User: How does this antibody Fv sit on its target, glutathione transferase FosA from Chlorobiaceae?

Target: MRRPKLTGINQITLRVNDMRVAEEFYVELLGFHVDRRAGANIVYLRINSDLLVLVKAETPGMAESRDIRVDHFGFRLSTDVEVDDAAAFLEDQGVHMVTRPANRREGRAFFVMDPDGNLVEFYSMKSRGSEAPQEIDTTSAARQAAEVRKSLSSESEQPKPRRSRK

Starting design: VH: QVQLQQSGAEVKKPGESLKISCEASGYDLPNFRIGWVRQMPGKGLEWMGIIYLKDLETRYSPPFQGQVTITADRSITTAYLEWSSLKASDTAMYYCARRPAIGLNPQINPWGQGTLVTVSS VL: DIQMTQSPDSLAVSLGERATINCESSQTLLDSSYGFNLLAWYQQKPGQPPKLLISWAFTRKSGVPDRFSGSGSGTSFTLTISSLQAEDVAVYYCQQLYSDPLTFGQGTRLEIK

Predicted complex (target, then binder):
């Protein structure tokens, strides 16, 4: 019996409520390249060999109905300085910062929310030399997001909102 | 990072025209919106309207529709607020402020320093 | 248009005590698809432009002291200053960013008692 020879995790597909808003985040802010489009409802984005596919939801997802079995996903940066620069840039662009850059054993990380409420990590894998390492509790960011989502579930009788594009 | 610099204070008479400016600098992506806010003496904040620098689309709060004109010059990333005929009731502090391009962002930041407009005979 | 109503119109609080400012909207500000309320809080000191304190009803802007916190959901929101400092004397505004036209509350003036 032989195990498969996997070469990596190279794709994730996201269901998005508003394609234009999702592209503003992933293409305009994060710099993904548009590989191709399949009509108005599917956009294939790429950074190097990694594929991020956006699929427009036919009906907007409700936060209280989401299955959170995928806790988060992340994008790697080359250096701790690049992690700090990305956080400053994203906050200036109005991205919802869940945490701000902090050291952990393997590197430096921060978390944001994407336009559909997905928890997204930005990180580097390099330590900050041999100085006193600081560790962050990455479960704290996921816990904060989950707590907000749980409080929204207790308000399940609210009318479905219409989004403002402005 | 982003900074908004407004033109200086104005003293005008009723019936005169006026155009005040808000220049944006220190940005990496000029895909944001510039809003205008009126604050009459001793009063609260009133949202007047907004312009999206990417396509120059404007939207006005109803009390200001037809009363002022919001424009921009993309080449110098400057927004303008213009009156064709000032009234004494236009006496107020006027702020510009940035709204990011992401549509669901409840963040109006930064704000310009304000332009005091005084309209009196 | 979404109406935003603050209470009280003015408030006097002793140094070190808790200050509470309420904001009510005429309709829900919860974007249930995004999962957050589209409400911001601002502080305006005399002679200065407004300063953003809190976005998404809860999230402090970088550099805002921990004594400021936001709470609430749907149509009812609260700004709390846990231990009032002298520099907190200002007018505070809530603002909805749920739909155009954007609207502010009428403001709450906070003073030292």
């Amino acid at each position: 019996m032989r195990r498969p020879k996997l070469t990596g995790i190279n794709q994730i597909t996201l269901r998005v409520n508003d394609m234009r808003v999702a592209e503003e985040f992933y293409v305009e802010l994060l710099g993904f390249h548009v590989d191709r489009r399949a009509g108005a409802n599917i956009v294939y984005l790429r950074i190097n060999s990694d594929l991020l596919v956006l699929v427009k939801a036919e009906t907007p997802g409700m936060a209280e109905s989401r299955d959170i079995r995928v806790d988060h996903f992340g994008f790697r940066l080359s250096t701790d300085v690049e992690v700090d620069d990305a956080a400053a840039f994203l906050e200036d662009q109005g991205v919802h910062m869940v945490t701000r850059p902090a050291n952990r054993r393997e590197g430096r990380a921060f978390f944001v929310m994407d336009p559909d409420g997905n928890l997204v990590e930005f990180y580097s894998m390099k330590s900050r030399g041999s100085e006193a390492p600081q560790e962050i509790d990455t479960t704290s960011a996921a816990r904060q997001a989950a707590e907000v989502r749980k409080s929204l579930s207790s308000e399940s009788e609210q009318p479905k909102p219409r989004r403002s594009r402005k | 990072q982003v900074q908004l610099q407004q033109s200086g204070a104005e003293v005008k008479k009723p019936g005169e025209s006026l155009k005040i400016s808000c220049e944006a600098s220190g940005y990496d992506l000029p895909n944001f919106r510039i809003g205008w806010v009126r604050q009459m003496p001793g009063k609260g904040l009133e949202w007047m309207g907004i312009i999206y620098l990417k396509d120059l689309e404007t939207r006005y709060s109803p009390p200001f529709q037809g009363q002022v004109t919001i424009t921009a010059d993309r080449s110098i990333t400057t927004a303008y607020l213009e009156w064709s005929s000032l009234k004494a009731s236009d006496t107020a502090m006027y702020y510009c402020a940035r709204r990011p391009a992401i549509g669901l962002n409840p963040q109006i930041n930064p704000w310009g320093q304000g332009t005091l407009v005084t309209v009196s005979s | 248009d979404i109406q935003m109503t603050q209470s009280p119109d003015s408030l006097a609080v002793s140094l070190g005590e808790r200050a509470t400012i309420n904001c009510e909207s005429s309709q829900t500000l919860l974007d249930s698809s995004y999962g957050f309320n589209l409400l911001a809080w601002y502080q305006q000191k005399p002679g200065q432009p407004p300063k953003l304190l809190i976005s998404w009803a809860f999230t402090r802007k970088s550099g805002v002291p921990d004594r400021f916190s936001g709470s609430g959901s749907g149509t009812s929101f609260t700004l709390t200053i846990s231990s009032l400092q002298a520099e907190d004397v200002a007018v505070y505004y809530c603002q909805q960013l749920y739909s155009d036209p954007l609207t502010f509350g009428q403001g709450t003036r906070l003073e030292i008692k």

Reply: Every structure and binding effect here, however believable, is computed rather than measured. Numbering runs sequentially along each chain.

Heavy-chain Leu29 and Ile102 cover a hydrophobic patch formed by target Phe25, Leu29 and Phe89. Heavy-chain Arg98 and Asn105 hydrogen-bond to the target backbone at Asp92 and Gly94. Light-chain Tyr34, Phe36 and Trp56 gather around target His96, while both chains reach the target's basic tail.

User: What does heavy-chain L29D do?

Reply: The leucine rests against target Leu29 and Phe89. The substitution is predicted to weaken binding, so the starting design remains the running best. Aspartate finds no stable partner, and heavy-chain Asp28 loses target Phe89. A charge probably suits this greasy patch poorly.

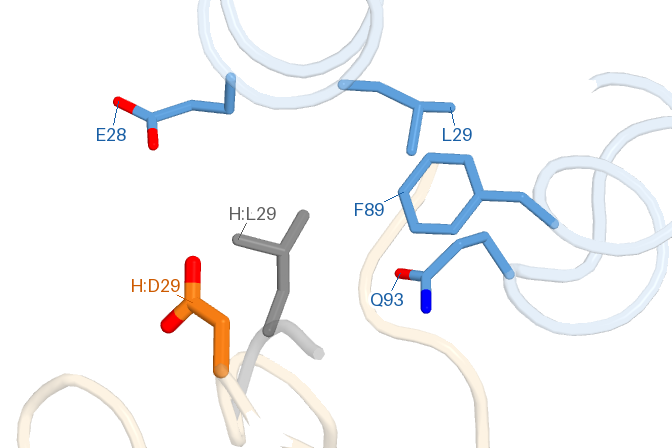
Heavy-chain L29D, old side chain gray and new orange, with target Leu29 and Phe89 in blue. Throughout, dashed lines are the polar contacts of just the one model drawn; the text goes by what most predictions agree on, which may be fewer bonds.

User: And heavy-chain I102T/light-chain S33M?

Reply: The isoleucine contacts target Phe25 and Leu29; the serine grazes the target around Asn17 and Gly61. Predicted affinity is far lower. No reliable binding arrangement emerges, so contacts cannot apportion blame, though threonine may offer too little hydrophobic surface.

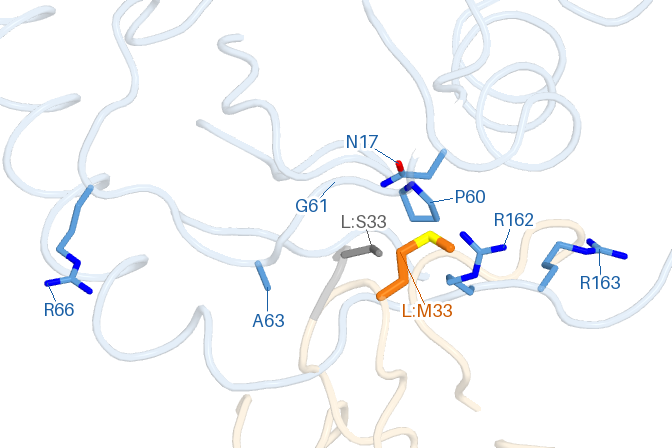
Light-chain S33M with target Asn17, Gly61 and Arg66.

User: What about light-chain W56L?

Reply: The tryptophan lies against target His96. Replacing it is predicted to weaken binding sharply. The antibody can no longer be placed with confidence, suggesting that the broad ring provides support that leucine cannot.

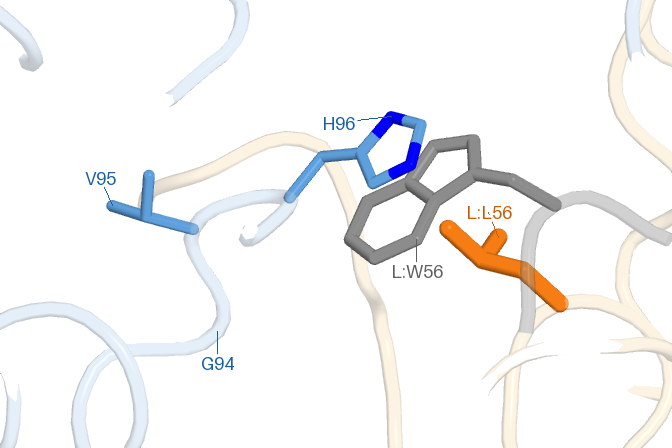
Light-chain W56L with target Gly94, Val95 and His96.

User: How does heavy-chain R33M/light-chain L30H fare?

Reply: The arginine only brushes target Lys166, and the leucine meets target Gln158. This design has much lower predicted affinity. Its position on the target is uncertain, leaving both the cause and the responsible substitution unknown.

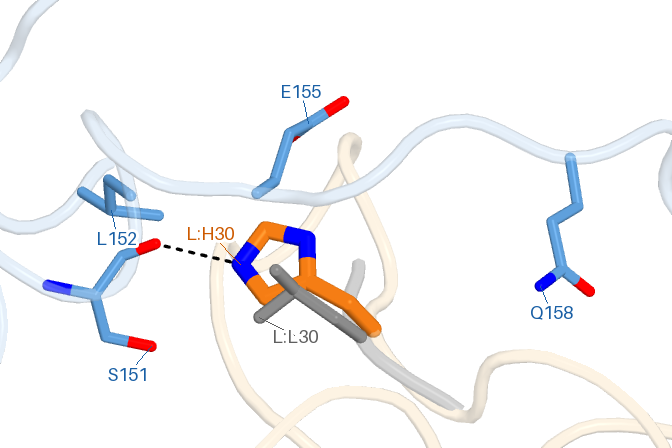
Light-chain L30H with target Leu152, Glu155 and Gln158.

User: What happens with light-chain Y34T?

Reply: The tyrosine hydrogen-bonds to target His96 and leans on target Pro115. The substitution is predicted to strengthen binding, making this the running best. Threonine settles against target Asp116 instead, while heavy-chain Asn105 loses its packing against target Gly94. A compact side chain may fit this target loop more comfortably, even at the cost of a hydrogen bond.

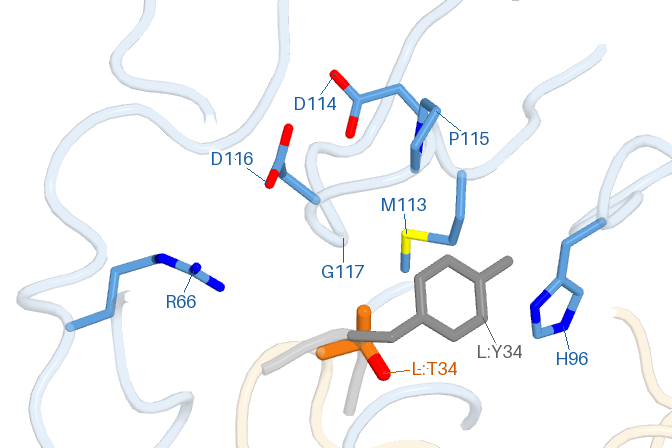
Light-chain Y34T with target His96, Pro115 and Asp116.

User: With that carried forward, what does light-chain F36L do?

Reply: The phenylalanine now touches target His96, Met113 and Gly117. Predicted affinity is essentially unchanged, and the running best keeps phenylalanine. Leucine retains the first two contacts. The antibody shifts, separating light-chain Thr34 from target Asp116 but adding polar contacts, including a salt bridge from heavy-chain Arg98 to target Asp92. Gains and losses may cancel.

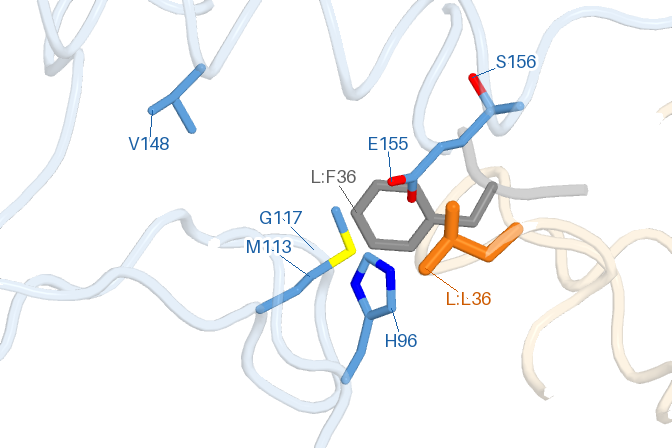
Light-chain F36L with target His96, Met113 and Gly117.

User: And heavy-chain I102Y/light-chain S32P?

Reply: The isoleucine touches target Leu29, while the serine skims the target from Gly61 to Glu64. Predicted affinity is higher, and both substitutions join the running best. Tyrosine spans target Glu24, Glu28 and Leu29, hydrogen-bonding to Glu28. Proline nestles against target Met62 and forms a backbone hydrogen bond with target Ala63, although heavy-chain Asp28 and Leu29 leave target Phe89. A hydroxyl-bearing ring plausibly suits a hydrophobic patch with an acidic rim, and proline may steady its loop, but neither effect is isolated.

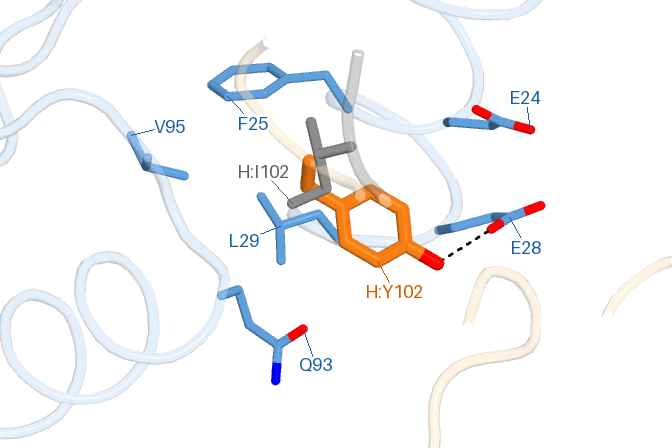
Heavy-chain I102Y with target Glu24, Glu28 and Leu29.

User: What about light-chain S33N/T59S?

Reply: The serine's backbone hydrogen-bonds to target Arg66; the threonine lightly touches target His96 and Met97. The pair is predicted to weaken binding and is dropped. Asparagine makes only glancing contacts without that bond, the new serine has no lasting partner, and heavy-chain Val2 loses its backbone bond to target Asp92. The missing hydrogen bonds may explain the decline.

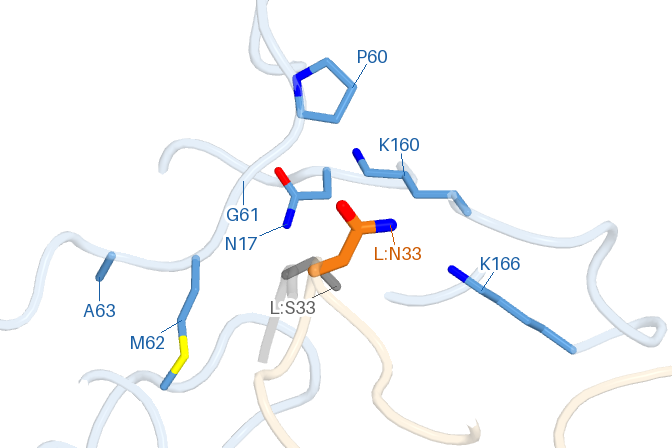
Light-chain S33N with target Asn17, Pro60, Gly61 and Met62.

User: How about heavy-chain G103R/light-chain S33N?

Reply: The glycine grazes target Phe25 and Val95, and the serine bonds to target Arg66. Predicted affinity is far lower than the running best's. Arginine forms a salt bridge with target Glu24 but approaches positively charged target Arg20. The antibody shifts, the Arg66 bond disappears, and light-chain Trp56 loses target Val95. Bulk and repulsion may compound any cost of the asparagine.

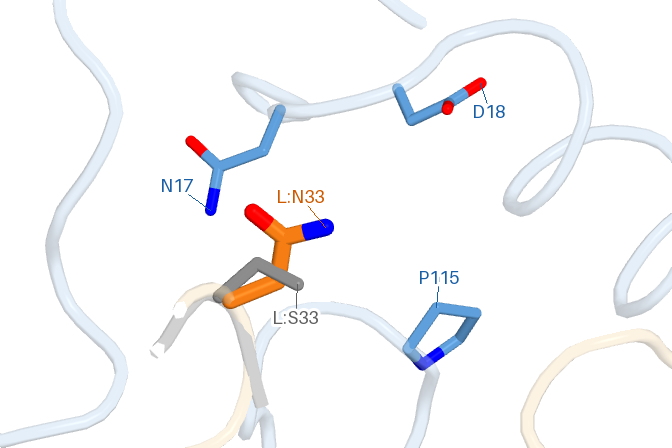
Light-chain S33N with target Asn17, Asp18 and Pro115, the old binder overlaid on the new pose.

User: What does heavy-chain N31D/light-chain L97G do?

Reply: The asparagine hydrogen-bonds to target Glu24; the leucine scarcely reaches target Ser164. Together the substitutions are predicted to strengthen binding, and this design becomes the running best. Local contacts do not explain it: aspartate sits near the like-charged target Glu24, and glycine holds nothing steadily. The benefit may be indirect, since light-chain Ser33 gains a hydrogen bond to target Asn17, light-chain Phe36 meets target Gly117, and heavy-chain Val2 packs against target Asp92.

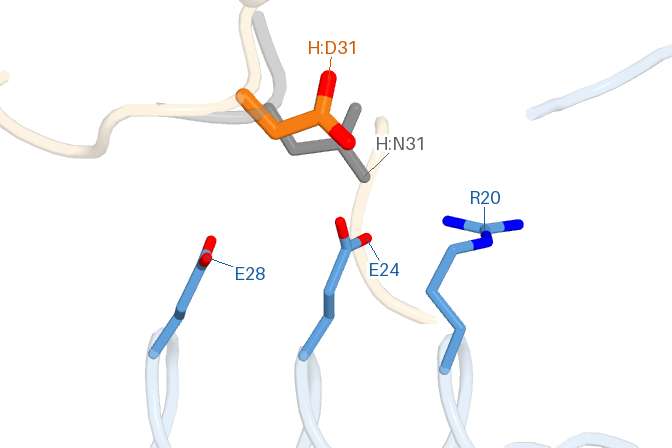
Heavy-chain N31D with target Arg20, Glu24 and Glu28.

User: And heavy-chain R98F?

Reply: The arginine hydrogen-bonds to the backbone of target Asp92. With phenylalanine, predicted affinity is much lower. The ring merely brushes target Asp92 and Gln93, heavy-chain Val2 lets go of target Asp92, and heavy-chain Lys54 loses its salt bridge to target Glu24. Arginine probably anchors this region through a bond that phenylalanine's side chain cannot donate.

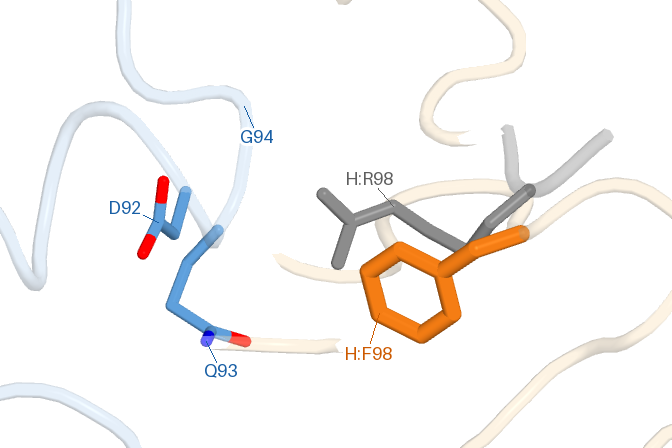
Heavy-chain R98F with target Asp92, Gln93 and Gly94.

User: What happens with heavy-chain P30L/light-chain G97N?

Reply: The proline rests on target Glu28, while the glycine has no consistent contact. This pair is predicted to weaken binding greatly. Leucine meets target Glu24 instead, and the asparagine's backbone bonds to target Arg165. Heavy-chain Leu29 trades target Gln93 for Glu28. Removing proline may disturb the heavy-chain loop, but the contacts give no clear explanation.

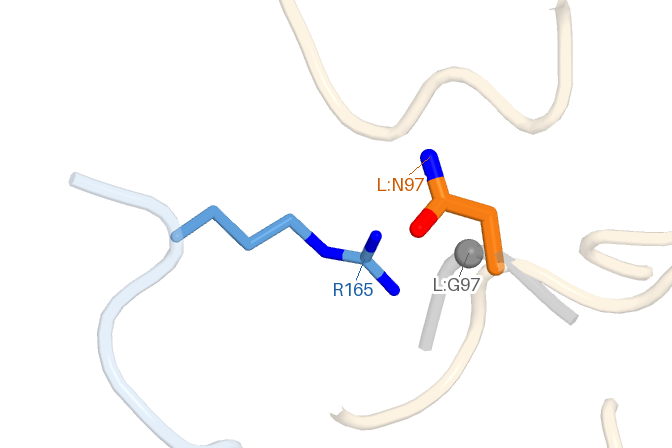
Light-chain G97N with target Arg165.

User: How does light-chain S33T/S62D fare?

Reply: Light-chain Ser33 hydrogen-bonds to target Asn17 and Arg66, and light-chain Ser62 bonds through its backbone to target Glu91. Predicted affinity comes out far lower. Threonine keeps the Arg66 bond but loses the one to Asn17. Aspartate gains a salt bridge to target Arg100, yet brings negative charge beside target Glu91, which loses its bridge to light-chain Lys61. Either disruption could outweigh the gain.

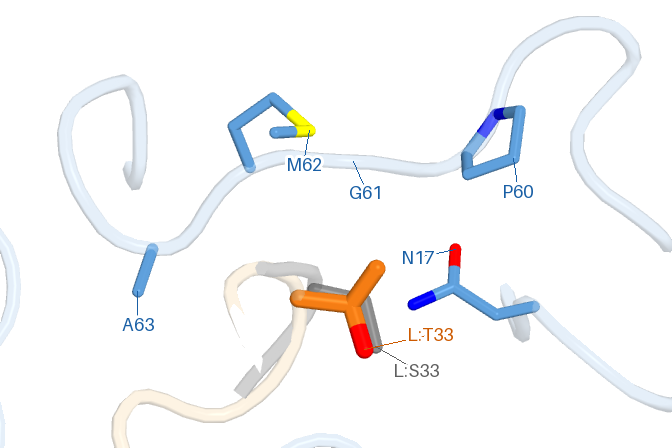
Light-chain S33T with target Asn17, Gly61 and Ala63.

User: What about light-chain W56L/D100V?

Reply: The tryptophan covers target Val95 and His96; the aspartate touches target Ser164 and bonds to it through its own backbone. The design is predicted to weaken binding severely. Leucine keeps only target His96, valine moves to target Lys166, and the antibody shifts, pulling light-chain Pro32 from target Met62 and Ala63. Given its earlier effect alone, W56L is a likely contributor.

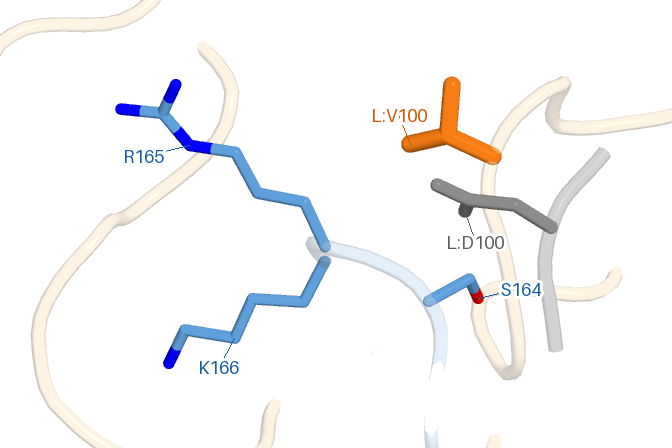
Light-chain D100V with target Ser164, Arg165 and Lys166.

User: And light-chain Y98R?

Reply: The tyrosine lies against target Lys160. Predicted affinity stays about level, so the running best stands. Arginine has no stable contact, but heavy-chain Arg33 gains a salt bridge to target Glu24, and light-chain Leu30 reaches target Ser151 and Leu152, perhaps compensating.

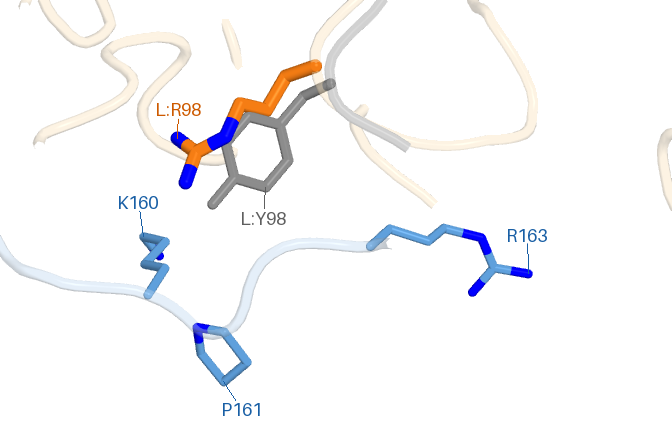
Light-chain Y98R with target Lys160, Pro161 and Arg163.

User: Which design is best overall?

Reply: The one carrying heavy-chain N31D/I102Y and light-chain S32P/Y34T/L97G. Its predicted affinity is far higher than the starting design's, and its interface is modelled with confidence.

Final design: VH: QVQLQQSGAEVKKPGESLKISCEASGYDLPDFRIGWVRQMPGKGLEWMGIIYLKDLETRYSPPFQGQVTITADRSITTAYLEWSSLKASDTAMYYCARRPAYGLNPQINPWGQGTLVTVSS VL: DIQMTQSPDSLAVSLGERATINCESSQTLLDPSTGFNLLAWYQQKPGQPPKLLISWAFTRKSGVPDRFSGSGSGTSFTLTISSLQAEDVAVYYCQQGYSDPLTFGQGTRLEIK

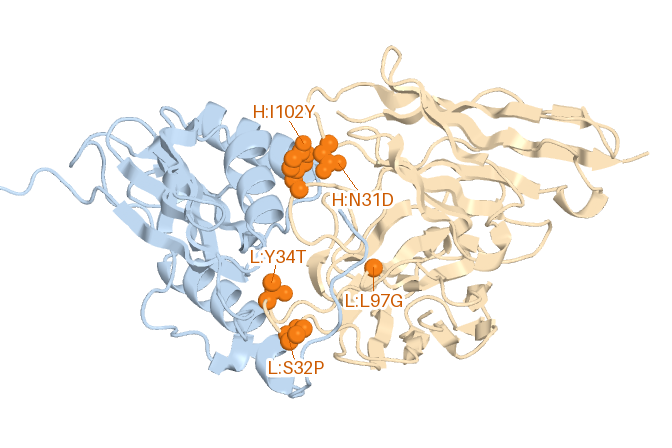
The final complex, target pale blue and binder pale orange, with side chains changed from the start as orange spheres.

User: What does this target want from a binder?

Reply: The predictions favor a hydrogen-bonding arginine at heavy-chain 98 for the backbone of target Asp92, a broad aromatic ring at light-chain 56 over target Val95 and His96, and a hydrophobic residue at heavy-chain 29. Compact threonine suits light-chain 34 beside target Asp116, while light-chain 36 accepts phenylalanine or leucine.

On evidence from paired substitutions only, they also favor heavy-chain Tyr102 against target Glu28 and Leu29, light-chain Pro32 against target Met62, light-chain Ser33 beside target Asn17, and heavy-chain Asp31 together with light-chain Gly97.

They argue against aspartate at heavy-chain 29, shrinking light-chain Trp56, removing the donor at heavy-chain 98 and, less certainly, enlarging light-chain Ser33. A new salt bridge is no assurance of higher predicted affinity, especially when it displaces established contacts.